# Designing a minibinder for a bacterial nitroreductase

Target, a bacterial nitroreductase: MTLEAGTRGKKHNRRVIRWITSFHTFLYRISNGVIGGLFAGAPQMLLTTTGRKSGKRFTTPLLTLPDGPNLIVVASYGGQAEAPHWAKNLIANPQGWVQIGPHHWEIRAEVASEELRDRMWPVFCRYYPGYVKYQKLTDRKIPLLVLKPI

Starting binder: MKAKKAIEEIFKIKKKYYGKKDKKEEEKEEAVKVVKKYFDENSELGKLLLERVEKYANGKIFDSKKFYDVEDKNPDDKEILKAIPILFILQ

Co-folded model of the target and the binder:
């Protein structure tokens, strides 16, 4: 499954979004997270994953919420059937790297248990109400990933 | 807003003390002052935020489940949820 009609029609918006994301990542990195570390009151981290096809590393800013020593992220692609590329990368290779502010460390990803997902999903929805809409747009339960420090 | 201002001040403290391992007590004292400035230290949220600062300063893991349990018991207190970035910054 390579393309959806509605998603295809917004391909130029996706190029702009990729440029904005790359600029956000750049500002985050050069400032050690002073710039781009908080967006609309939401904490941002940088996640680096290994491309499942290319073997190259890709970095993207993500909203995250803490759970003990772990970071929790939502594997949502606007409520579409396909998981985000970074999530697919972590399923294929669970090794990744995170940056929060000036701190970088390696993580190993796991799919959150149903218990953890049920506990954390309402928190994510209160923090970013857009996730409520995303869940309604799909018949699958949007998964959470747990990023455990190594 | 109380949480937003606290978050900004704690972020400045974290930046000030970045890489200064021998200054953890000073960093703790400044962060405690910020928490007490913006939150009631006798409230459930205030107590948890002070515990978070103490655990951070001593290199101990804070059980964020305690924070979410307090939030779940107080669903109408939106200030609790807005304070989550404090947990994140003090990692």
């Amino acid at each position: 499954m390579t393309l959806e009609a509605g998603t295809r029609g917004k391909k130029h918006n996706r190029r702009v979004i990729r440029w904005i994301t790359s600029f956000h990542t750049f500002l985050y990195r050069i400032s050690n997270g002073v710039i781009g570390g908080l967006f609309a009151g939401a904490p941002q981290m940088l996640l680096t994953t290994t491309g499942r096809k290319s073997g190259k590393r890709f970095t993207t800013p993500l909203l995250t919420l803490p759970d003990g020593p772990n970071l929790i992220v939502v594997a949502s692609y606007g409520g579409q059937a396909e998981a985000p590329h970074w999530a697919k990368n972590l399923i294929a290779n669970p090794q990744g790297w995170v940056q929060i502010g000036p701190h970088h460390w390696e993580i190993r990803a796991e799919v959150a248990s149903e218990e953890l997902r049920d506990r954390m999903w309402p928190v994510f929805c209160r923090y970013y109400p857009g996730y409520v809409k995303y869940q309604k747009l799909t018949d699958r339960k949007i998964p959470l990933l747990v990023l455990k420090p190594i | 807003m109380k949480a937003k201002k606290a978050i900004e001040e704690i972020f400045k403290i974290k930046k000030k003390y970045y890489g200064k391992k021998d200054k953890k007590e000073e960093e703790k004292e400044e962060a405690v002052k910020v928490v007490k400035k913006y939150f009631d230290e006798n409230s459930e949220l205030g107590k948890l935020l002070l515990e978070r600062v103490e655990k951070y300063a001593n290199g101990k893991i804070f059980d964020s489940k305690k924070f979410y349990d307090v939030e779940d018991k107080n669903p109408d207190d939106k200030e609790i949820l807005k304070a989550i970035p404090i947990l994140f910054i003090l990692q």

Every structure and binding effect here comes from computation, not from measurement.

## 1. F11Y and Q91R

What happens to binding when the binder carries F11Y and Q91R?

Prediction: binding probably improves.

The starting binder has no reliable docked position, but this design does. Y11, in the binder's first helix, rests against the target's loop residue L38. At the binder's tail, R91 lies against target W105 and hydrogen bonds through its own backbone to target H103. Arginine's flat tip suits an aromatic neighbor, though either swap could be responsible. This design becomes the template, the best so far and the base for further swaps.

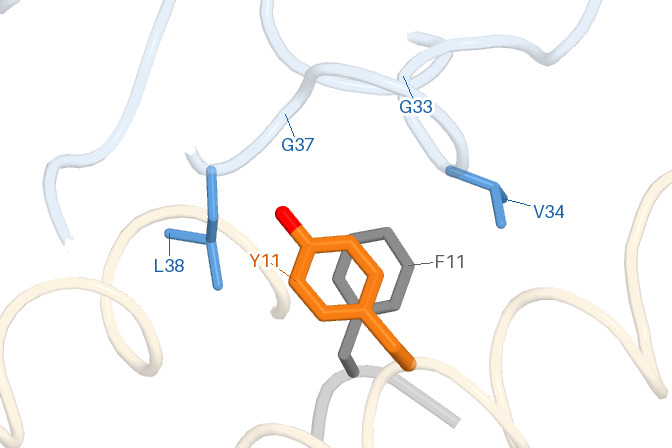
F11Y near target G33, V34, G37 and L38, with the old side chain gray, the new one orange and target residues blue. Dashes in these pictures mark polar contacts in a single prediction; some don't hold up in repeat predictions, and the text doesn't count them.

## 2. S64N

Where does S64N land relative to the template?

Prediction: far below it.

In the template, S64 of helix 4 sits against target P66 and hydrogen bonds to the backbone of target G68. With asparagine, no convincing complex forms. Both side chains can donate a hydrogen bond, so the extra size may be the problem. S64 stays.

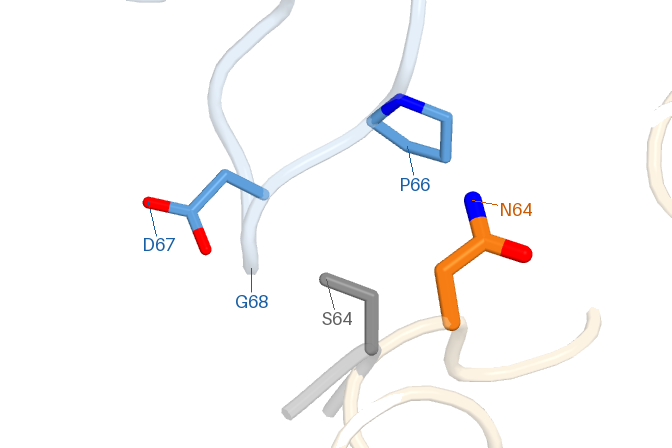
S64N beside target P66, D67 and G68.

## 3. Y56L and L87Q

Is the design with Y56L and L87Q a stronger binder?

Prediction: no, it is weaker.

Y56, in helix 3, has no consistent target contact, and L87, in helix 5, only grazes target P66. Yet the pair of swaps leaves the docking uncertain. Such thin contacts do not explain the loss, and the template is unchanged.

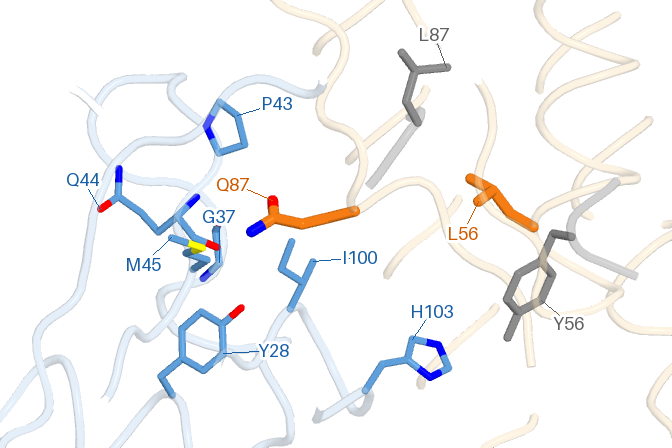
L87Q and Y56L, overlaid on the template's pose, with target residues including P43, I100 and H103.

## 4. I61V, Y68S and L81Q

What is the expected effect of I61V, Y68S and L81Q?

Prediction: they should greatly diminish binding.

The binder's loop residue I61 leans on target P69, and L81 in helix 5 leans on target R126. Y68, in helix 4, covers target P66, M120 and V123 while hydrogen bonding to the P66 backbone. Each swap removes nonpolar surface, which plausibly explains why no dependable binding position remains. None is kept.

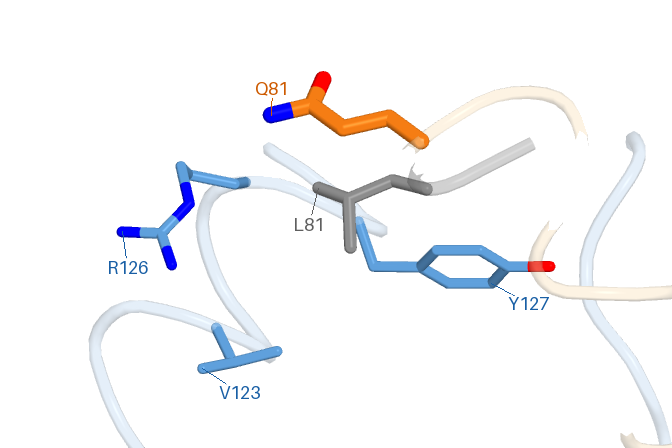
L81Q, overlaid on the template's pose, near target V123, R126 and Y127.

## 5. L87R

Does L87R hurt binding?

Prediction: yes, binding suffers badly.

L87 only brushes target P66, but arginine here is enough to unsettle the whole complex. A long, charged side chain may fit poorly between helix 5 and a nonpolar patch of the target. That would agree with design 3, which also makes this position polar. Leucine stays.

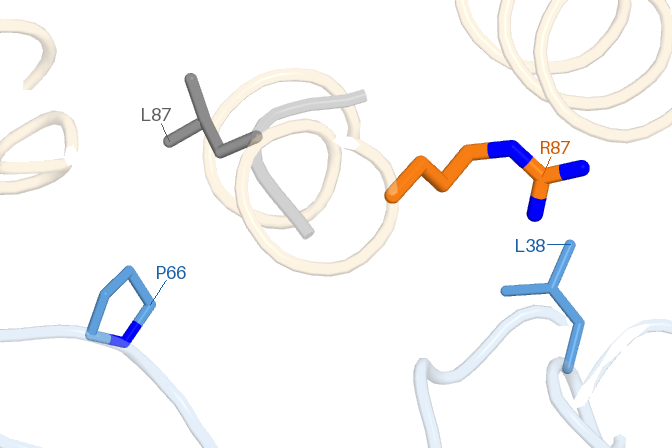
L87R, overlaid on the template's pose, near target L38 and P66.

## 6. Y18R and I61W

How does binding respond to Y18R and I61W?

Prediction: it probably deteriorates.

Both positions lie in binder loops, Y18 against target N32 and I61 against target P69. One swap trades a ring for a flexible charge, and the other adds considerable bulk. Either might spoil the fit, and the design has no clear docking. The template stands.

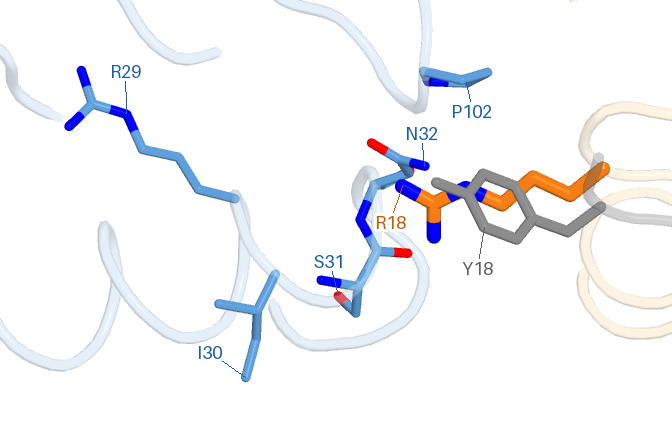
Y18R, overlaid on the template's pose, near target S31, N32 and P102.

## 7. Y18M, Y56F and Y68L

Where do Y18M, Y56F and Y68L place the binder relative to the template?

Prediction: below it.

Each swap removes a tyrosine hydroxyl, and the binder's placement becomes unreliable. Leucine at 68 cannot supply the side-chain hydrogen bond to target P66, which makes it a plausible cause. However, Y18 also gives up the ring that meets target N32, so the blame cannot be assigned. The tyrosines remain.

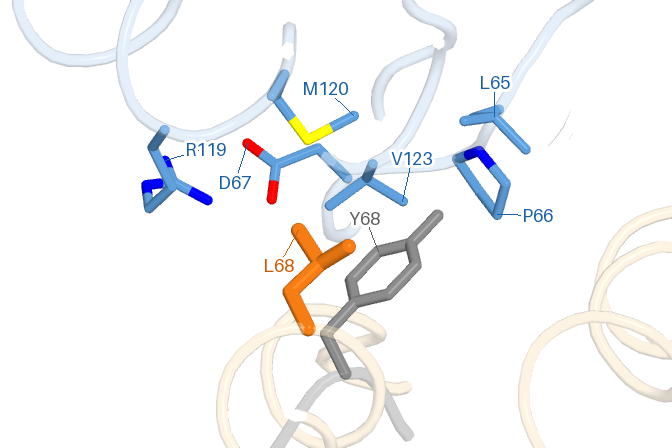
Y68L near target P66, M120 and V123.

## 8. F62Y, S64K and E71F

Do F62Y, S64K and E71F make a stronger binder?

Prediction: no, a much weaker one.

In the template, loop residue F62 skims target G68, S64 bonds to that glycine's backbone, and E71 in helix 4 forms a salt bridge with target R126. The new design finds no trustworthy position and is dropped. Given design 2, the long lysine at 64 is a suspect, although it is not tested alone.

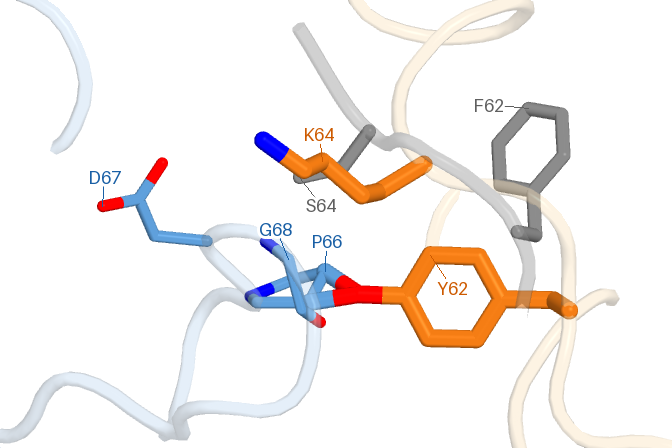
S64K and F62Y beside target P66, D67 and G68.

## 9. S64L

What should we expect from S64L?

Prediction: sharply diminished binding.

Leucine has no side-chain donor for the target's G68 backbone and needs more room beside target P66. Again, no credible complex emerges. Polar, charged and nonpolar replacements have all fared poorly, and all are larger than serine, which suggests a cramped site. S64 is retained.

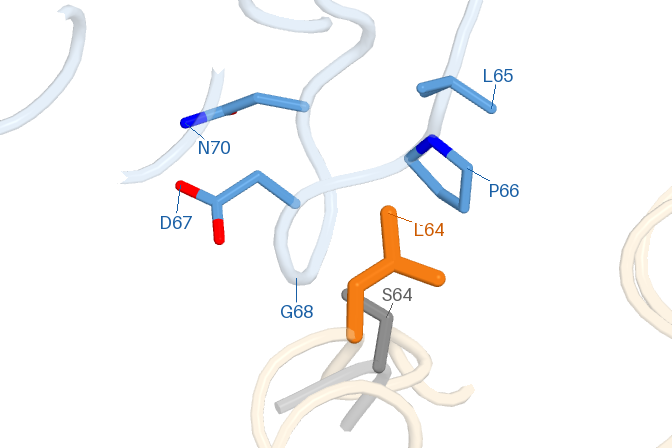
S64L, overlaid on the template's pose, beside target P66, D67 and G68.

## 10. I7L, Y68N and I84R

Is binding harmed by I7L, Y68N and I84R?

Prediction: yes, severely.

I7, in helix 1, makes only glancing contact with target L38. The other swaps look more disruptive: Y68N removes the ring over target P66, M120 and V123, and I84R puts a charge where helix 5 meets target L65 and Y127. Lost hydrophobic contact may be why the docking becomes uncertain. The template carries on.

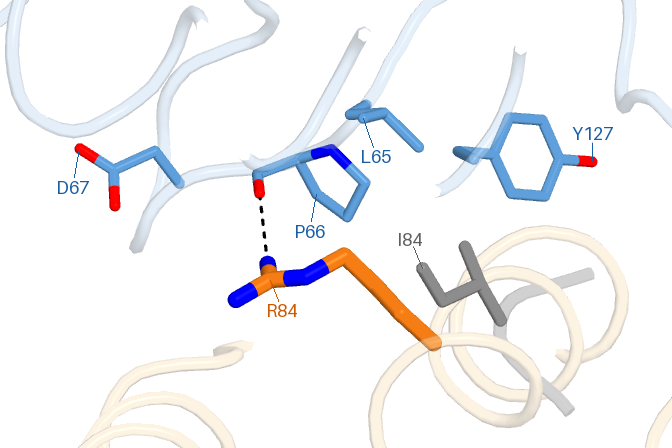
I84R near target L65, P66 and Y127.

## 11. F88V

What happens to binding with F88V?

Prediction: it probably improves a great deal.

Valine at this helix 5 position touches the same target residues as phenylalanine: P43, T64, P66 and I100. The differences appear elsewhere. Binder Y11 gains target G33 and G37, and binder Y18 gains target H103, while binder I84 loses its firm contact with target L65. The smaller side chain may let the binder settle more closely onto the target's strands. This is the new template.

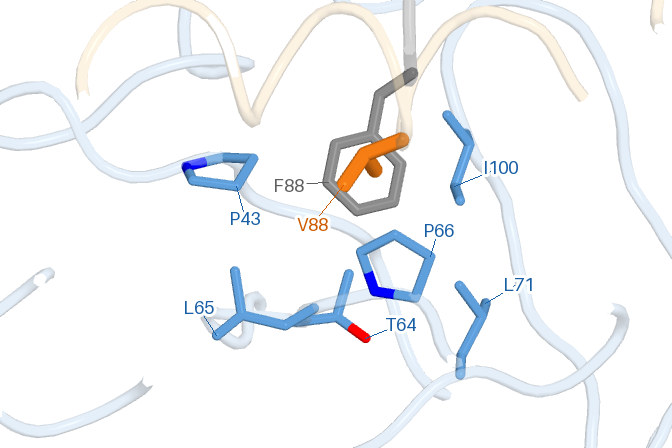
F88V among target P43, T64, P66 and I100.

## 12. E8K, E71L and L81F

Where does the design with E8K, E71L and L81F land?

Prediction: far above the template.

K8, in helix 1, lightly touches target V34, where glutamate had no steady contact. L71 gives up the salt bridge to target R126 and only grazes it, and binder D72 loses its bridge to R126 too. F81 meets target R126 and Y127 as leucine did, perhaps fitting their flat groups better with its ring.

No swap can take sole credit, but those salt bridges appear dispensable. All three swaps join the template.

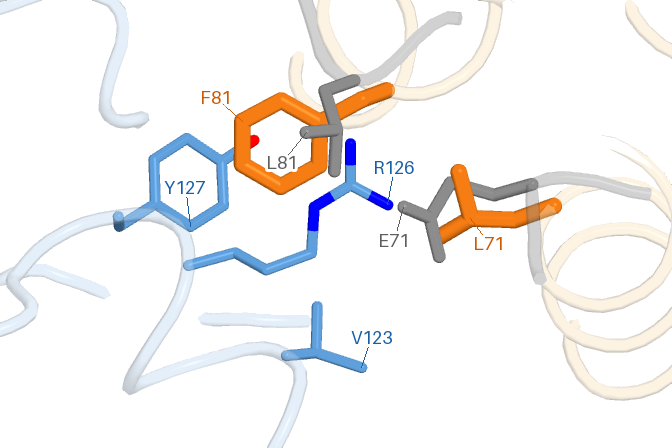
L81F and E71L near target V123, R126 and Y127.

## 13. S64N and L71E

Is the binder stronger with S64N and L71E?

Prediction: no, it is far weaker.

E71 restores the salt bridge to target R126. N64 keeps the hydrogen bond to the target's G68 backbone, but sits against P66 where serine now sits against D67. The polar contacts look sound and do not explain the drop. Since S64N also does badly alone, crowding at 64 is a reasonable guess. Neither swap is adopted.

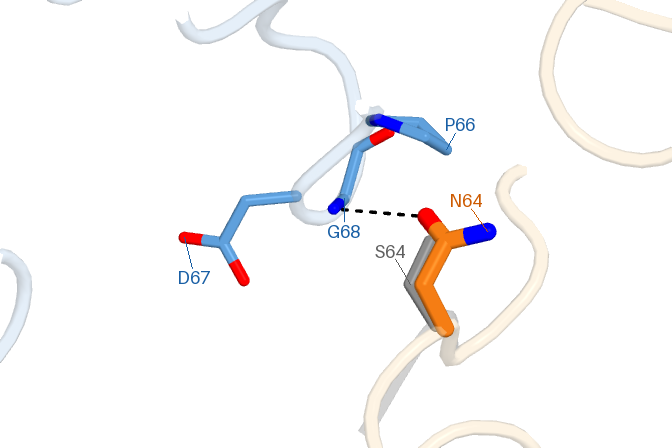
S64N next to target P66, D67 and G68.

## 14. Y18W and F81A

What effect are Y18W and F81A expected to have?

Prediction: they should diminish binding.

Y18 now lies against target P102 and H103 and hydrogen bonds to the P102 backbone. Tryptophan keeps only the nonpolar contact with P102. Alanine at 81 loses target Y127 and scarcely reaches R126. Binder Y11 gains a hydrogen bond to the target's G33 backbone, but this apparently does not compensate. The template is unchanged.

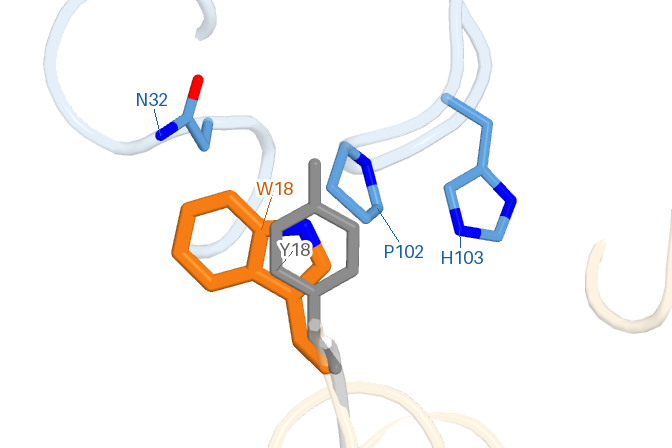
Y18W near target N32, P102 and H103, with the template overlaid on the new pose.

## 15. K14R, E27M and F81L

Do K14R, E27M and F81L hurt binding?

Prediction: yes, binding suffers.

R14, in helix 1, touches target P102 just as lysine does, and position 27, in helix 2, has no steady target contact either way. L81 still meets target R126 and Y127, and adds a hydrogen bond from its backbone to Y127. The contacts leave the decline unexplained, though a preference for a ring at 81 would fit designs 12 and 14. These swaps are set aside.

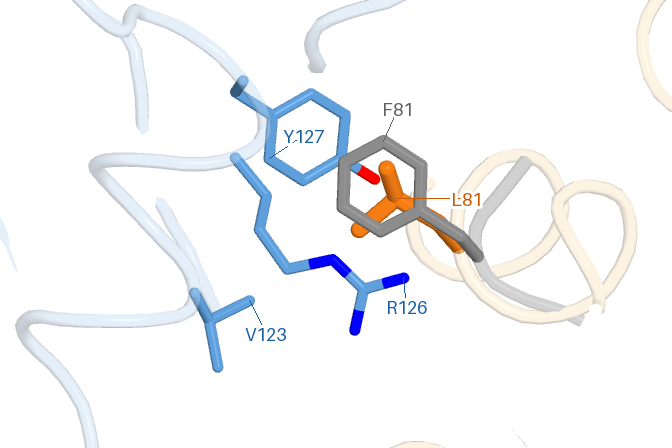
F81L near target V123, R126 and Y127.

## 16. P85E and V88I

What happens to binding with P85E and V88I?

Prediction: it probably deteriorates sharply.

Both swaps are in helix 5. P85 nestles against target L38 and P43, whereas glutamate leaves L38 and brings a charge up to A42 and P43. I88 keeps target P66 and I100 but trades P43 for T64. Meanwhile, binder I7 loses target L38, and binder Y11 loses target G33 and V34. Added bulk or charge may be shifting helix 1 away from the target. The template stays.

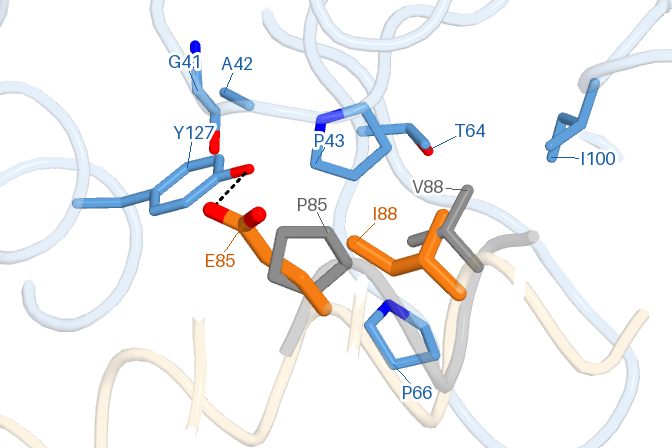
V88I and P85E near target A42, P43, T64, P66 and I100.

## 17. Y11H and I84E

Where do Y11H and I84E leave the binder relative to the template?

Prediction: far below it.

Y11 spreads across target G33, V34, G37 and G101, while the smaller histidine only brushes G101 and P102. E84 presses on target L65, P66 and Y127 more than isoleucine does, but a charge is probably costly on that largely nonpolar surface. Binder V88 also loses target P43. The salt bridge from binder D72 to target R126 returns without rescuing the design, and neither swap is kept.

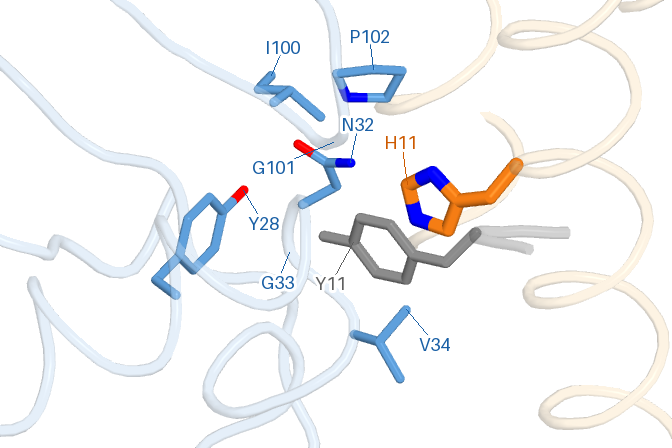
Y11H near target G33, V34, G101 and P102.

## What this target wants

The best binder is design 12, which carries E8K, F11Y, E71L, L81F, F88V and Q91R. It has a confidently modelled interface and is predicted to bind far better than the start.

Final binder: MKAKKAIKEIYKIKKKYYGKKDKKEEEKEEAVKVVKKYFDENSELGKLLLERVEKYANGKIFDSKKFYDVLDKNPDDKEIFKAIPILVILR

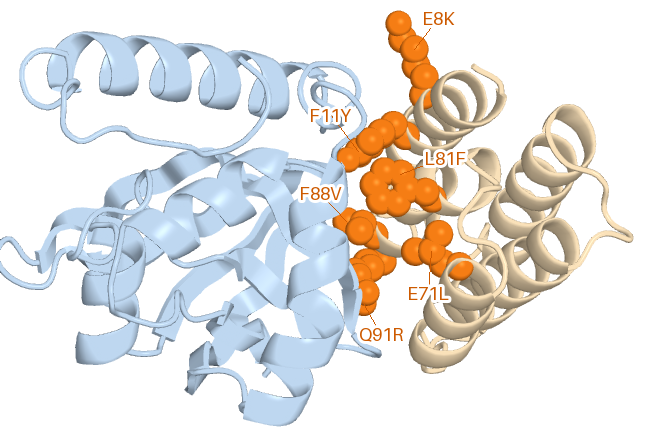
The final complex, with the target pale blue, the binder pale orange and side chains that differ from the start as orange spheres.

The predictions favor a compact, nonpolar face on binder helix 5, with P85, L87, V88 and I89 covering the target's L38, P43, P66 and I100. Single swaps give the clearest guidance: valine over phenylalanine at 88, leucine over arginine at 87, and a small serine at 64 to reach the target's G68 backbone.

Around that center, the predictions favor aromatic side chains, although this evidence comes from combined swaps. Binder Y11 lies on the target's glycine-rich loop, and F81 meets target R126 and Y127. Binder Y18 and Y68 pair ring contacts with hydrogen bonds to the target backbone, at P102 and P66 respectively. Binder R91 holds the edge by target H103 and W105.

The changes to avoid, by these predictions, are extra bulk at binder positions 64 and 88, charge at 84, 85 and 87, and loss of the contacting rings. Salt bridges to target R126 seem to matter less than a close nonpolar fit.